Antibody changes against a Vibrio thiol:disulfide interchange protein

Target, a Vibrio thiol:disulfide interchange protein: AQDSMIEFKAPNEKYAITVFTDITCGYCVRLHSQIKEYNDLGITVRYLAYPRQGPQGQVADQMAAIWCSNDPKAAMHDAKVNRKTITADKDIAQCQKTIAQHYMLGHELGISGTPAIFLPNGEMVGGYLPAPQLLQRLQATQ

Starting antibody Fv, each chain numbered sequentially (H: marks heavy-chain residues, L: light-chain residues, and target residues have no prefix): VH: EVQLVQSGAEVKKPGASVKVSCKASGYTFTNFNIYWVRQAPGQGLEWIGEIIPFDGITNFNEKFKSRATLTVDTSTSTAYLELSSLRSEDTAVYYCARDDQFDYWGQGTLVTVSS VL: DIQMTQSPSSLSASVGDRVTITCKASQNDNLVLAWFQQKPGKAPKGLIYSNDVLESGVPSRFSGSGSGTDFTLTISSLQPEDFATYYCQQDFGPPFTFGQGTKVEIK

Backbone model:
Amino acid sequence: AQDSMIEFKAPNEKYAITVFTDITCGYCVRLHSQIKEYNDLGITVRYLAYPRQGPQGQVADQMAAIWCSNDPKAAMHDAKVNRKTITADKDIAQCQKTIAQHYMLGHELGISGTPAIFLPNGEMVGGYLPAPQLLQRLQATQ
Amino acid sequence: EVQLVQSGAEVKKPGASVKVSCKASGYTFTNFNIYWVRQAPGQGLEWIGEIIPFDGITNFNEKFKSRATLTVDTSTSTAYLELSSLRSEDTAVYYCARDDQFDYWGQGTLVTVSS
Amino acid sequence: DIQMTQSPSSLSASVGDRVTITCKASQNDNLVLAWFQQKPGKAPKGLIYSNDVLESGVPSRFSGSGSGTDFTLTISSLQPEDFATYYCQQDFGPPFTFGQGTKVEIK
């Protein structure tokens, strides 16, 4: 699954988190609007798709287009922050499969909403945490 | 400054429909989701549903799903709740709210259902 | 849909008391809760999100805790302005259901 994530890498990485996200979820958008703050504290953010309405449908297809763009990081930013419809640059069928695989992984891990943040030790933090509070949580698991 | 201004009070008969408006200003309307919540007299809060104004996607409390319709008009920055097949139990104040931090709520719209 | 059950439904306490309100989900682990305060005639106001994160401007006497299906709002030293009804809300994924409310009265 790691090679299918969209990664926002911290320049001085100290921790990496995995976030199951839905581009229509308000707190997911808020988390993304703060991506620089996470990165500045040494926290790399890796996204997996978790369309809240299921592995197929309008949101799943919008997310598939993001994963199938030539620049998925820019597409993710545009979709969440600039509220743009993303057009796929590649055959969307493969990315629809990827979105469904991400969704099923989240389902297997027992998440019921977004954002779902997984710490390096495997602990799930449900919902949005501001970057300083997430850093404190990460430090506590050392 | 962010404001959500709702339409005025309504009186309806059982079986009718009501449509409540929520006009947003002071922010980019399509960037935030809109919640709808109601509160019957002397009772607690009840979440009805949400709409994502950018593309019109909705999520509902199952209790309301068959009778509630949520829409937006992005050209006027207005969200709408329509509730059909009204019963006396639907008498309540209906609120719209922006779902980021929940600091911005409309003033509420009293809908009274009586014969 | 997940049911959120608050207890107690009402309570009376004195200024300075520690007040605890609980919220229990009918199912599912890993829920995320928000807490709201509502004063008579006013729209609700957010207090806590993501179980234990204070909203901006909320006094530090308010705190949230809990996980799984059992969650708690605590007011460490009750003040006169804390007279209100308090609601929990499941806030992880739709439906975003509320508890039935807890009315806090000051003696």
């Amino acid at each position: 699954a790691q090679d299918s994530m969209i990664e926002f890498k911290a320049p001085n990485e100290k921790y990496a988190i995995t976030v199951f996200t839905d581009i229509t979820c308000g707190y997911c958008v808020r988390l993304h609007s703060q991506i620089k703050e996470y990165n500045d504290l040494g926290i790399t953010v890796r996204y997996l798709a978790y369309p809240r309405q299921g592995p197929q449908g309008q949101v799943a297809d919008q997310m598939a287009a993001i994963w199938c763009s030539n620049d998925p990081k820019a597409a993710m930013h545009d979709a969440k922050v600039n509220r743009k419809t993303i057009t796929a640059d590649k055959d969307i069928a493969q990315c629809q499969k990827t979105i469904a695989q991400h969704y099923m992984l989240g389902h297997e891990l027992g998440i019921s909403g977004t954002p779902a943040i997984f710490l390096p030790n495997g602990e799930m933090v449900g919902g949005y945490l501001p970057a300083p509070q997430l850093l404190q949580r990460l430090q506590a698991t050392q | 400054e962010v404001q959500l201004v709702q339409s005025g009070a309504e009186v309806k008969k059982p079986g009718a429909s009501v449509k409540v408006s929520c006009k947003a200003s002071g922010y980019t309307f399509t960037n935030f989701n809109i919640y709808w919540v109601r509160q019957a007299p002397g009772q607690g809060l009840e979440w009805i549903g949400e709409i994502i104004p950018f593309d019109g996607i909705t999520n509902f409390n199952e209790k309301f799903k068959s009778r509630a319709t949520l829409t937006v008009d992005t050209s006027t920055s207005t969200a709408y709740l329509e509730l059909s097949s009204l019963r006396s139990e639907d008498t309540a104040v209906y609120y719209c709210a922006r779902d980021d931090q929940f600091d911005y709520w409309g003033q509420g719209t009293l809908v009274t259902v009586s014969s | 849909d997940i049911q959120m059950t608050q207890s107690p439904s009402s309570l009376s306490a004195s200024v300075g008391d520690r007040v605890t309100i609980t919220c229990k989900a009918s199912q599912n682990d890993n829920l995320v809760l928000a807490w709201f305060q509502q004063k008579p005639g006013k729209a609700p106001k957010g207090l806590i999100y993501s179980n234990d994160v204070l909203e901006s401007g909320v006094p530090s006497r308010f705190s949230g805790s809990g996980s799984g299906t059992d969650f708690t709002l605590t007011i460490s030293s009750l003040q006169p302005e804390d007279f209100a009804t308090y609601y929990c809300q499941q806030d992880f994924g739709p439906p975003f259901t509320f508890g039935q409310g807890t009315k806090v009265e000051i003696k």

All structures and shifts in binding described here are computed, and none has been checked by experiment.

What happens with E to M at position H:50 and F to G at L:92? H:E50 forms a salt bridge with R52, while L:F92 lies along the S112–A116 stretch, M124 and G126. Predicted binding is greatly reduced, and no reliable pose emerges. Losing both a charge pair and a broad ring contact probably leaves too little support.

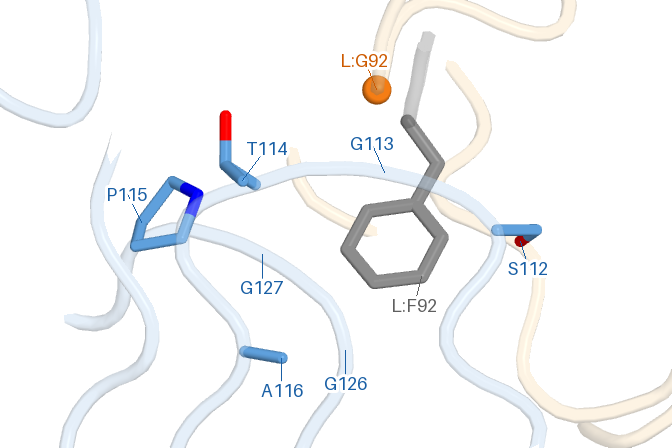
F to G at L:92 beside S112–A116, G126 and G127, with the old side chain gray, the new one orange and target residues blue. The close-ups each come from a single predicted structure, whose polar contacts are dashed; some don't hold up in repeat predictions, and the text doesn't count them.

What about F to Y at H:54, N to H at L:30, V to N at L:32 and F to W at L:92? The original residues touch, respectively, R83–T85, M124, G126–G127 and the loop around T114. Predicted binding is reduced. Tryptophan adds hydrogen bonds but leaves S112 and A116, tyrosine keeps only R83, and asparagine loses G126. Poorer packing may outweigh the new bonds.

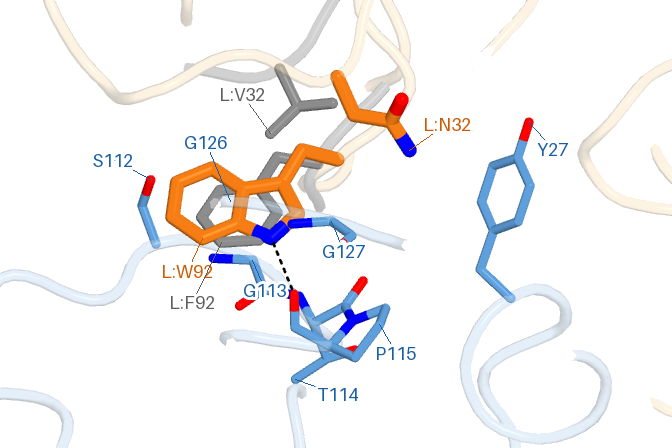
F to W at L:92 and V to N at L:32, with Y27, S112–P115, G126 and G127.

How does a candidate fare with N to M at H:31, D to G at H:100, Y to M at L:49 and F to L at L:96? H:D100 pairs with R30 and L:Y49 rests on Y27 and Y128, while H:N31 grazes R83 and L:F96 grazes R52. Predicted binding is sharply reduced. With no dependable structure, thinner contact around Y27 and R30 is only a possible cause.

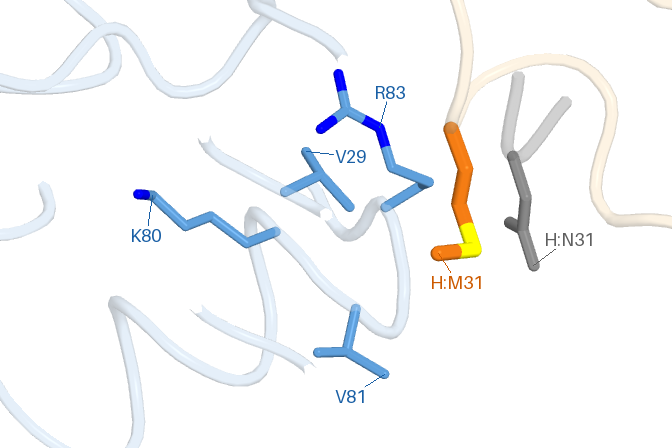
N to M at H:31 near V29, K80, V81 and R83.

What follows from N to K at H:59 and V to I at L:53? H:N59 hydrogen-bonds to Q53, and L:V53 sits against P130 and Q133. Predicted binding is much reduced, and the placement becomes uncertain. Lysine may bring positive charge too near R52, or isoleucine may crowd its site.

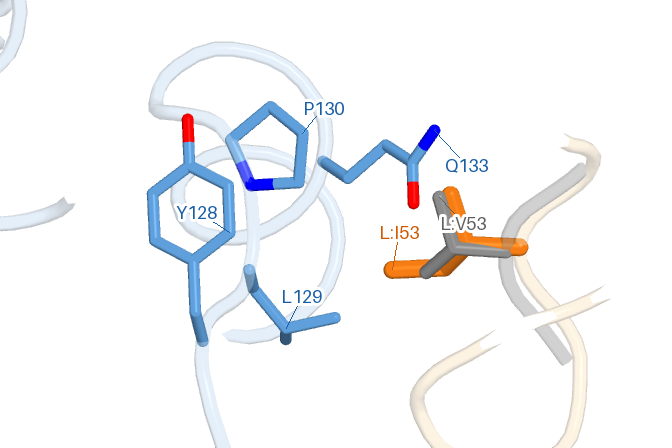
V to I at L:53, overlaid on the earlier design's pose, with Y128–P130 and Q133.

What do D to P at H:100 and N to Q at L:28 bring? H:D100 has the salt bridge to R30, and L:N28 has no lasting contact. Predicted binding is improved, and both changes are carried forward. Proline nestles against G26, Y27 and R30, while glutamine only brushes S112. A rigid ring packed against this helix plausibly outweighs the charge pair.

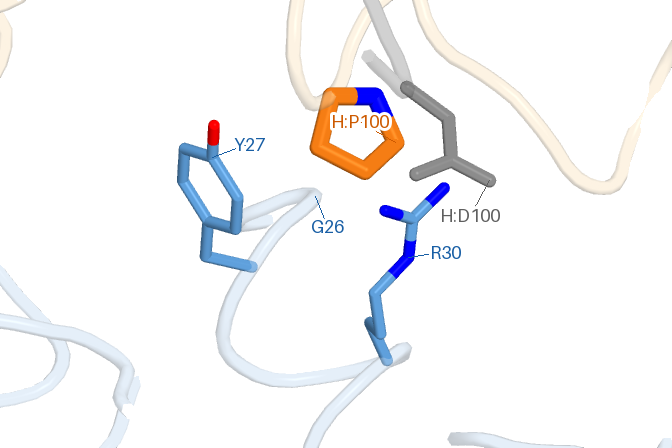
D to P at H:100 beside G26, Y27 and R30.

What is the effect of N to Q at H:33 and I to Q at H:57? H:N33 hydrogen-bonds to the T24 backbone, and H:I57 leans on Q58. Predicted binding is greatly reduced. The glutamines bond to T24 and Q53, but the H:E50 salt bridge, the H:D55 bond to Q62 and a contact with K84 disappear. The longer side chains may displace their neighbors.

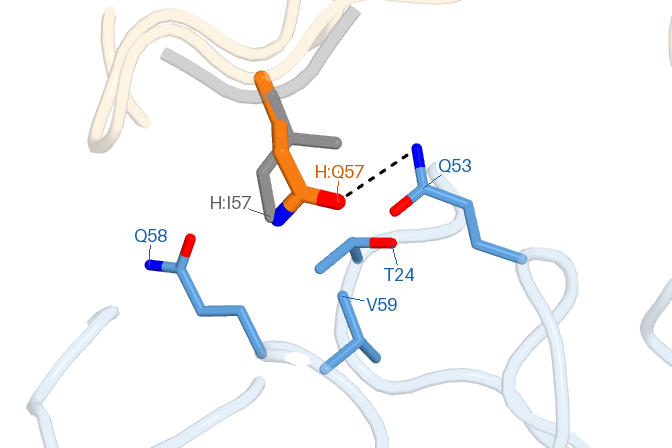
I to Q at H:57 with T24, Q53, Q58 and V59.

What comes of N to K at H:31, N to M at H:33, Y to I at L:49 and F to V at L:92? In order, the old residues skim V81 and R83, bond to T24, rest on Y128 and P130, and cover the loop around T114. Predicted binding is severely reduced, leaving no trustworthy pose. Methionine cannot make the side-chain bond to T24 and valine covers less than a ring, so several losses may add up.

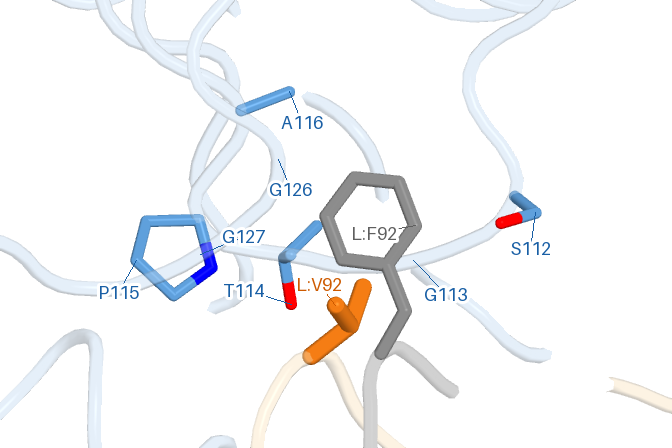
F to V at L:92 beside S112–A116, G126 and G127.

How about D to L at H:55 and Q to G at H:101? H:D55 hydrogen-bonds to Q62, and H:Q101 bonds to Y27 and R30. Predicted binding is improved, making this the best design so far. Leucine lightly touches T24, Q58, V59 and T85, glycine grazes Y27, and L:V32 regains a contact with G127. These contacts do not readily explain the gain, though glycine may let the loop settle more easily.

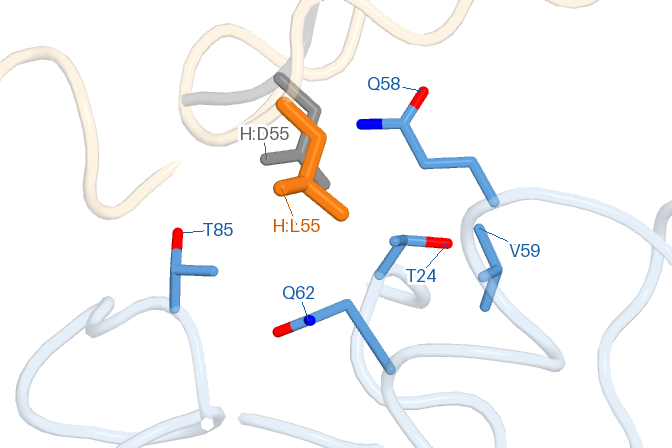
D to L at H:55 among T24, Q58, V59, Q62 and T85.

What happens with L to E at H:55 and D to S at L:52? H:L55 makes only those light contacts, and L:D52 now has no steady partner. Predicted binding is essentially unchanged, so neither is kept. Glutamate hydrogen-bonds to Q58 and T85, and serine finds no partner. The new bonds may merely replace bonds to water.

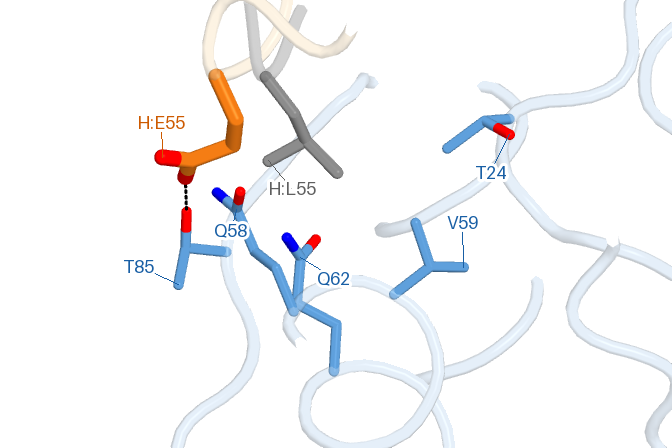
L to E at H:55 among T24, Q58, V59, Q62 and T85.

Where do T to H at H:58 and G to S at H:101 lead? H:T58 bonds to Q53 through its own backbone, and H:G101 just reaches Y27. Predicted binding is about the same, and the changes are set aside. Histidine preserves the bond, which needs no particular side chain. Serine bonds to Y27 and R30, perhaps offset by H:I57 leaving Q58 and V59.

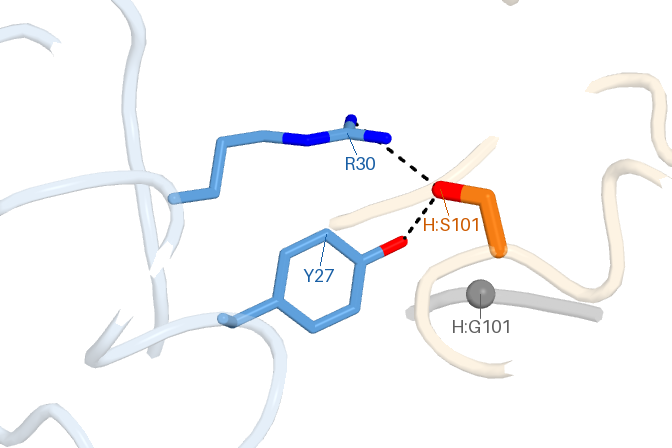
G to S at H:101 beside Y27 and R30.

What results from I to V at H:52, F to Y at H:54, N to H at L:30 and G to S at L:93? The old residues touch, in turn, T24, R83–T85, M124 and, faintly, S112–G113. Predicted binding is improved, and all four join the best design so far. Valine keeps T24, tyrosine rests on R83 and K84, histidine pairs backbones with G126, and serine bonds to the S112 backbone. Those bonds may secure the light chain. The same tyrosine and histidine appeared in an earlier, unsuccessful candidate, so context seems to matter.

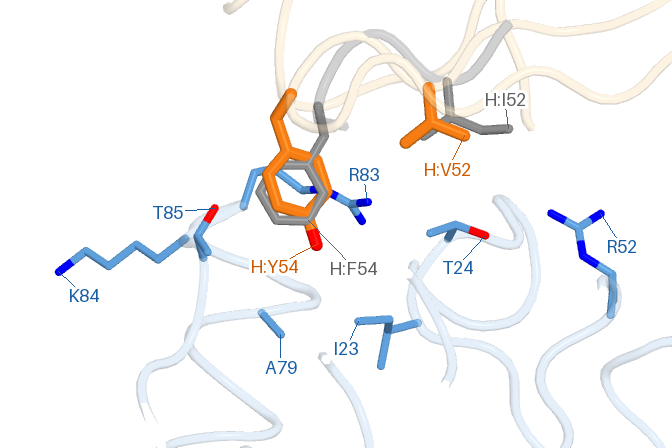
F to Y at H:54 and I to V at H:52, with I23, T24, R52, A79 and R83–T85.

How does the heavy chain respond to E to Q at H:50, Y to T at H:54, P to R at H:100 and G to Q at H:101? These positions meet R52, R83–K84, the G26–R30 helix and Y27, respectively. Predicted binding is greatly reduced. The salt bridge disappears, threonine loses K84, and H:Q101 lies against Y27. Arginine keeps only R30, where like charges may repel.

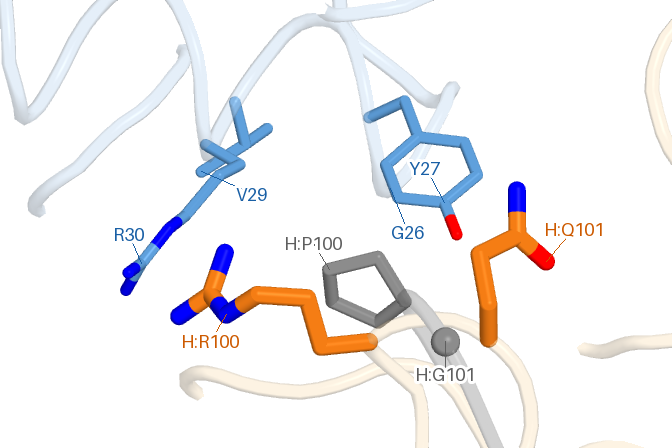
P to R at H:100 and G to Q at H:101, with G26, Y27, V29 and R30.

What about E to Q at H:50 with S to L at L:93? H:E50 pairs with R52, and L:S93 bonds to the S112 backbone. Predicted binding is reduced. Glutamine barely reaches R52, leucine touches S112 without bonding, and L:H30 loses its bond to G126. The missing charge and hydroxyl could both contribute.

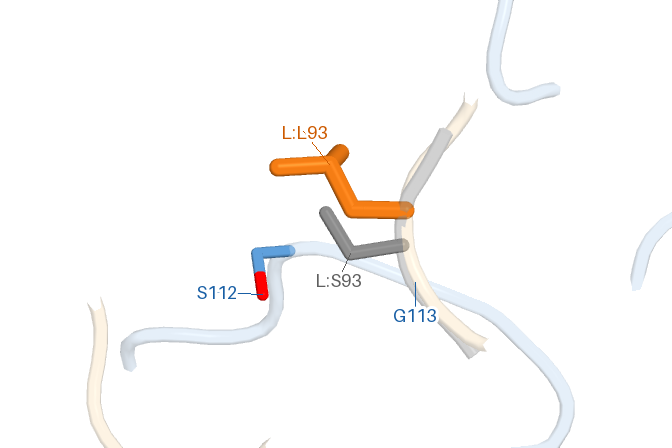
S to L at L:93 beside S112 and G113.

What follows from I to H at H:57, N to T at H:59, S to V at L:50 and F to V at L:92? H:I57 rests on Q58 and V59, H:N59 bonds to Q53, L:S50 bonds to the Y128 backbone, and L:F92 spans G113–A116 and G126. Here predicted binding is reduced. Both new heavy-chain residues bond to Q53, but L:V50 loses the Y128 bond and L:V92 retains only G113. The light-chain losses probably dominate.

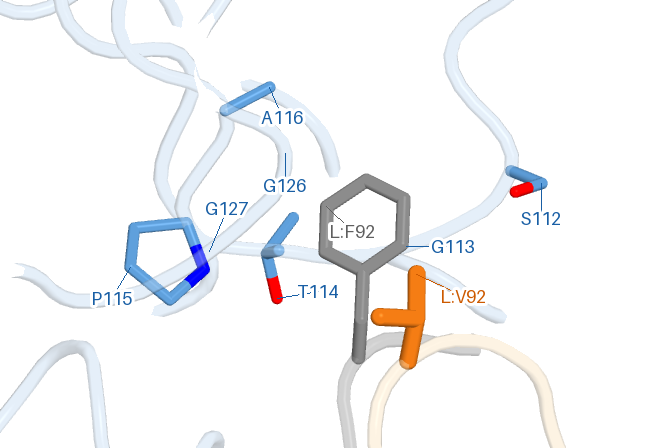
F to V at L:92 with S112–A116, G126 and G127.

What do Y to L at L:49 and F to Y at L:92 do? L:Y49 touches P130, and L:F92 covers G113–A116 and G126. Predicted binding is roughly unchanged, and neither change is adopted. Leucine meets Y128 and P130, while tyrosine keeps the ring's contacts and adds bonds to the S112 and G113 backbone. Retaining the ring seems to matter more than adding bonds.

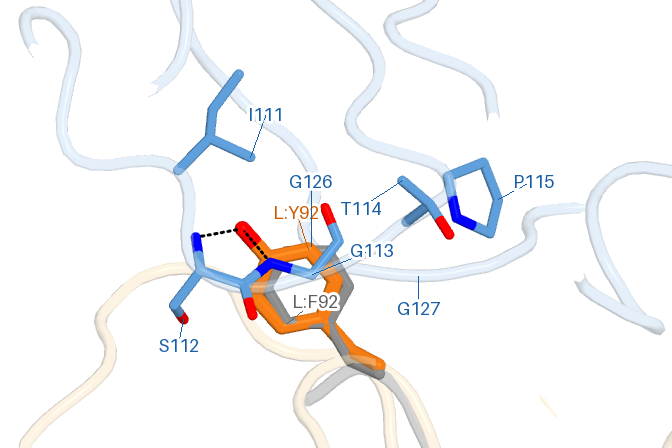
F to Y at L:92 beside I111–P115, G126 and G127.

What comes of T to L at H:30 and H to Q at L:30? H:T30 grazes R83, and L:H30 pairs backbones with G126. Predicted binding is effectively unchanged, so the best design so far stands. Both contacts persist, and glutamine adds a hydrogen bond to R137. That bond may be too exposed to help.

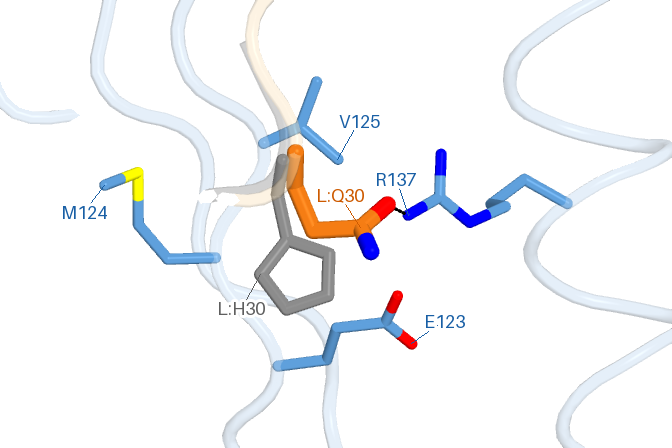
H to Q at L:30 near E123–V125 and R137.

How do Y to I at H:54 and F to L at L:92 fare? H:Y54 lies on R83 and K84, and L:F92 both packs on the loop around T114 and pairs backbones with T114 itself. Predicted binding is reduced. Isoleucine loses K84, and leucine loses P115, A116 and the T114 bond. Branched side chains appear to cover these surfaces less well than flat rings.

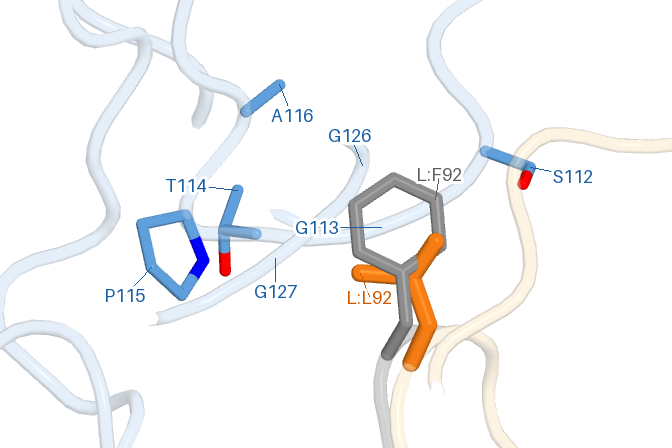
F to L at L:92 beside S112–A116, G126 and G127.

The best design overall carries H:V52, H:Y54, H:L55, H:P100, H:G101, L:Q28, L:H30 and L:S93. Its modelled interface is confident, and its predicted binding is greatly improved over the start.

Final sequence: VH: EVQLVQSGAEVKKPGASVKVSCKASGYTFTNFNIYWVRQAPGQGLEWIGEIVPYLGITNFNEKFKSRATLTVDTSTSTAYLELSSLRSEDTAVYYCARDPGFDYWGQGTLVTVSS VL: DIQMTQSPSSLSASVGDRVTITCKASQQDHLVLAWFQQKPGKAPKGLIYSNDVLESGVPSRFSGSGSGTDFTLTISSLQPEDFATYYCQQDFSPPFTFGQGTKVEIK

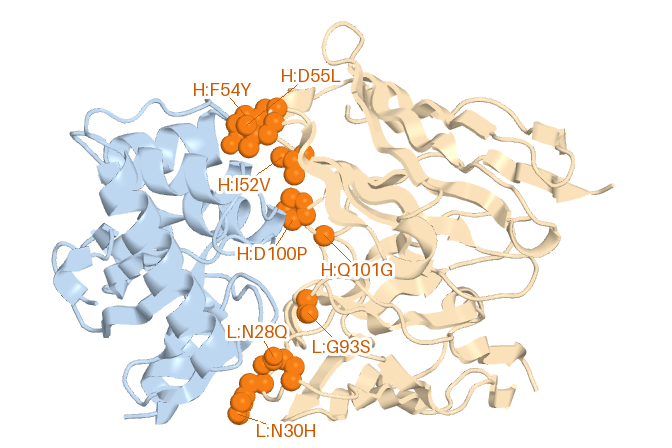
The final complex, with the target pale blue, the binder pale orange and side chains that differ from the start as orange spheres.

Because every candidate combines changes, the preferences at single positions are inferences. On the light chain, the predictions favor phenylalanine or tyrosine at L:92 over the glycine-rich surface around T114 and G126. They also favor serines at L:50 and L:93, which bond to the target backbone, and backbone pairing with G126 at L:30 and L:32.

On the heavy chain, they favor glutamate at H:50 facing R52, asparagines at H:33 and H:59 for T24 and Q53, and an aromatic ring at H:54 against R83 and K84. Nonpolar side chains suit H:52 and H:57, and proline at H:100 followed by glycine or serine suits the Y27 helix.

The predictions argue against neutralizing H:50, removing the L:92 ring, placing positive charge near R30 or R52, and counting on extra hydrogen bonds to make up for lost packing.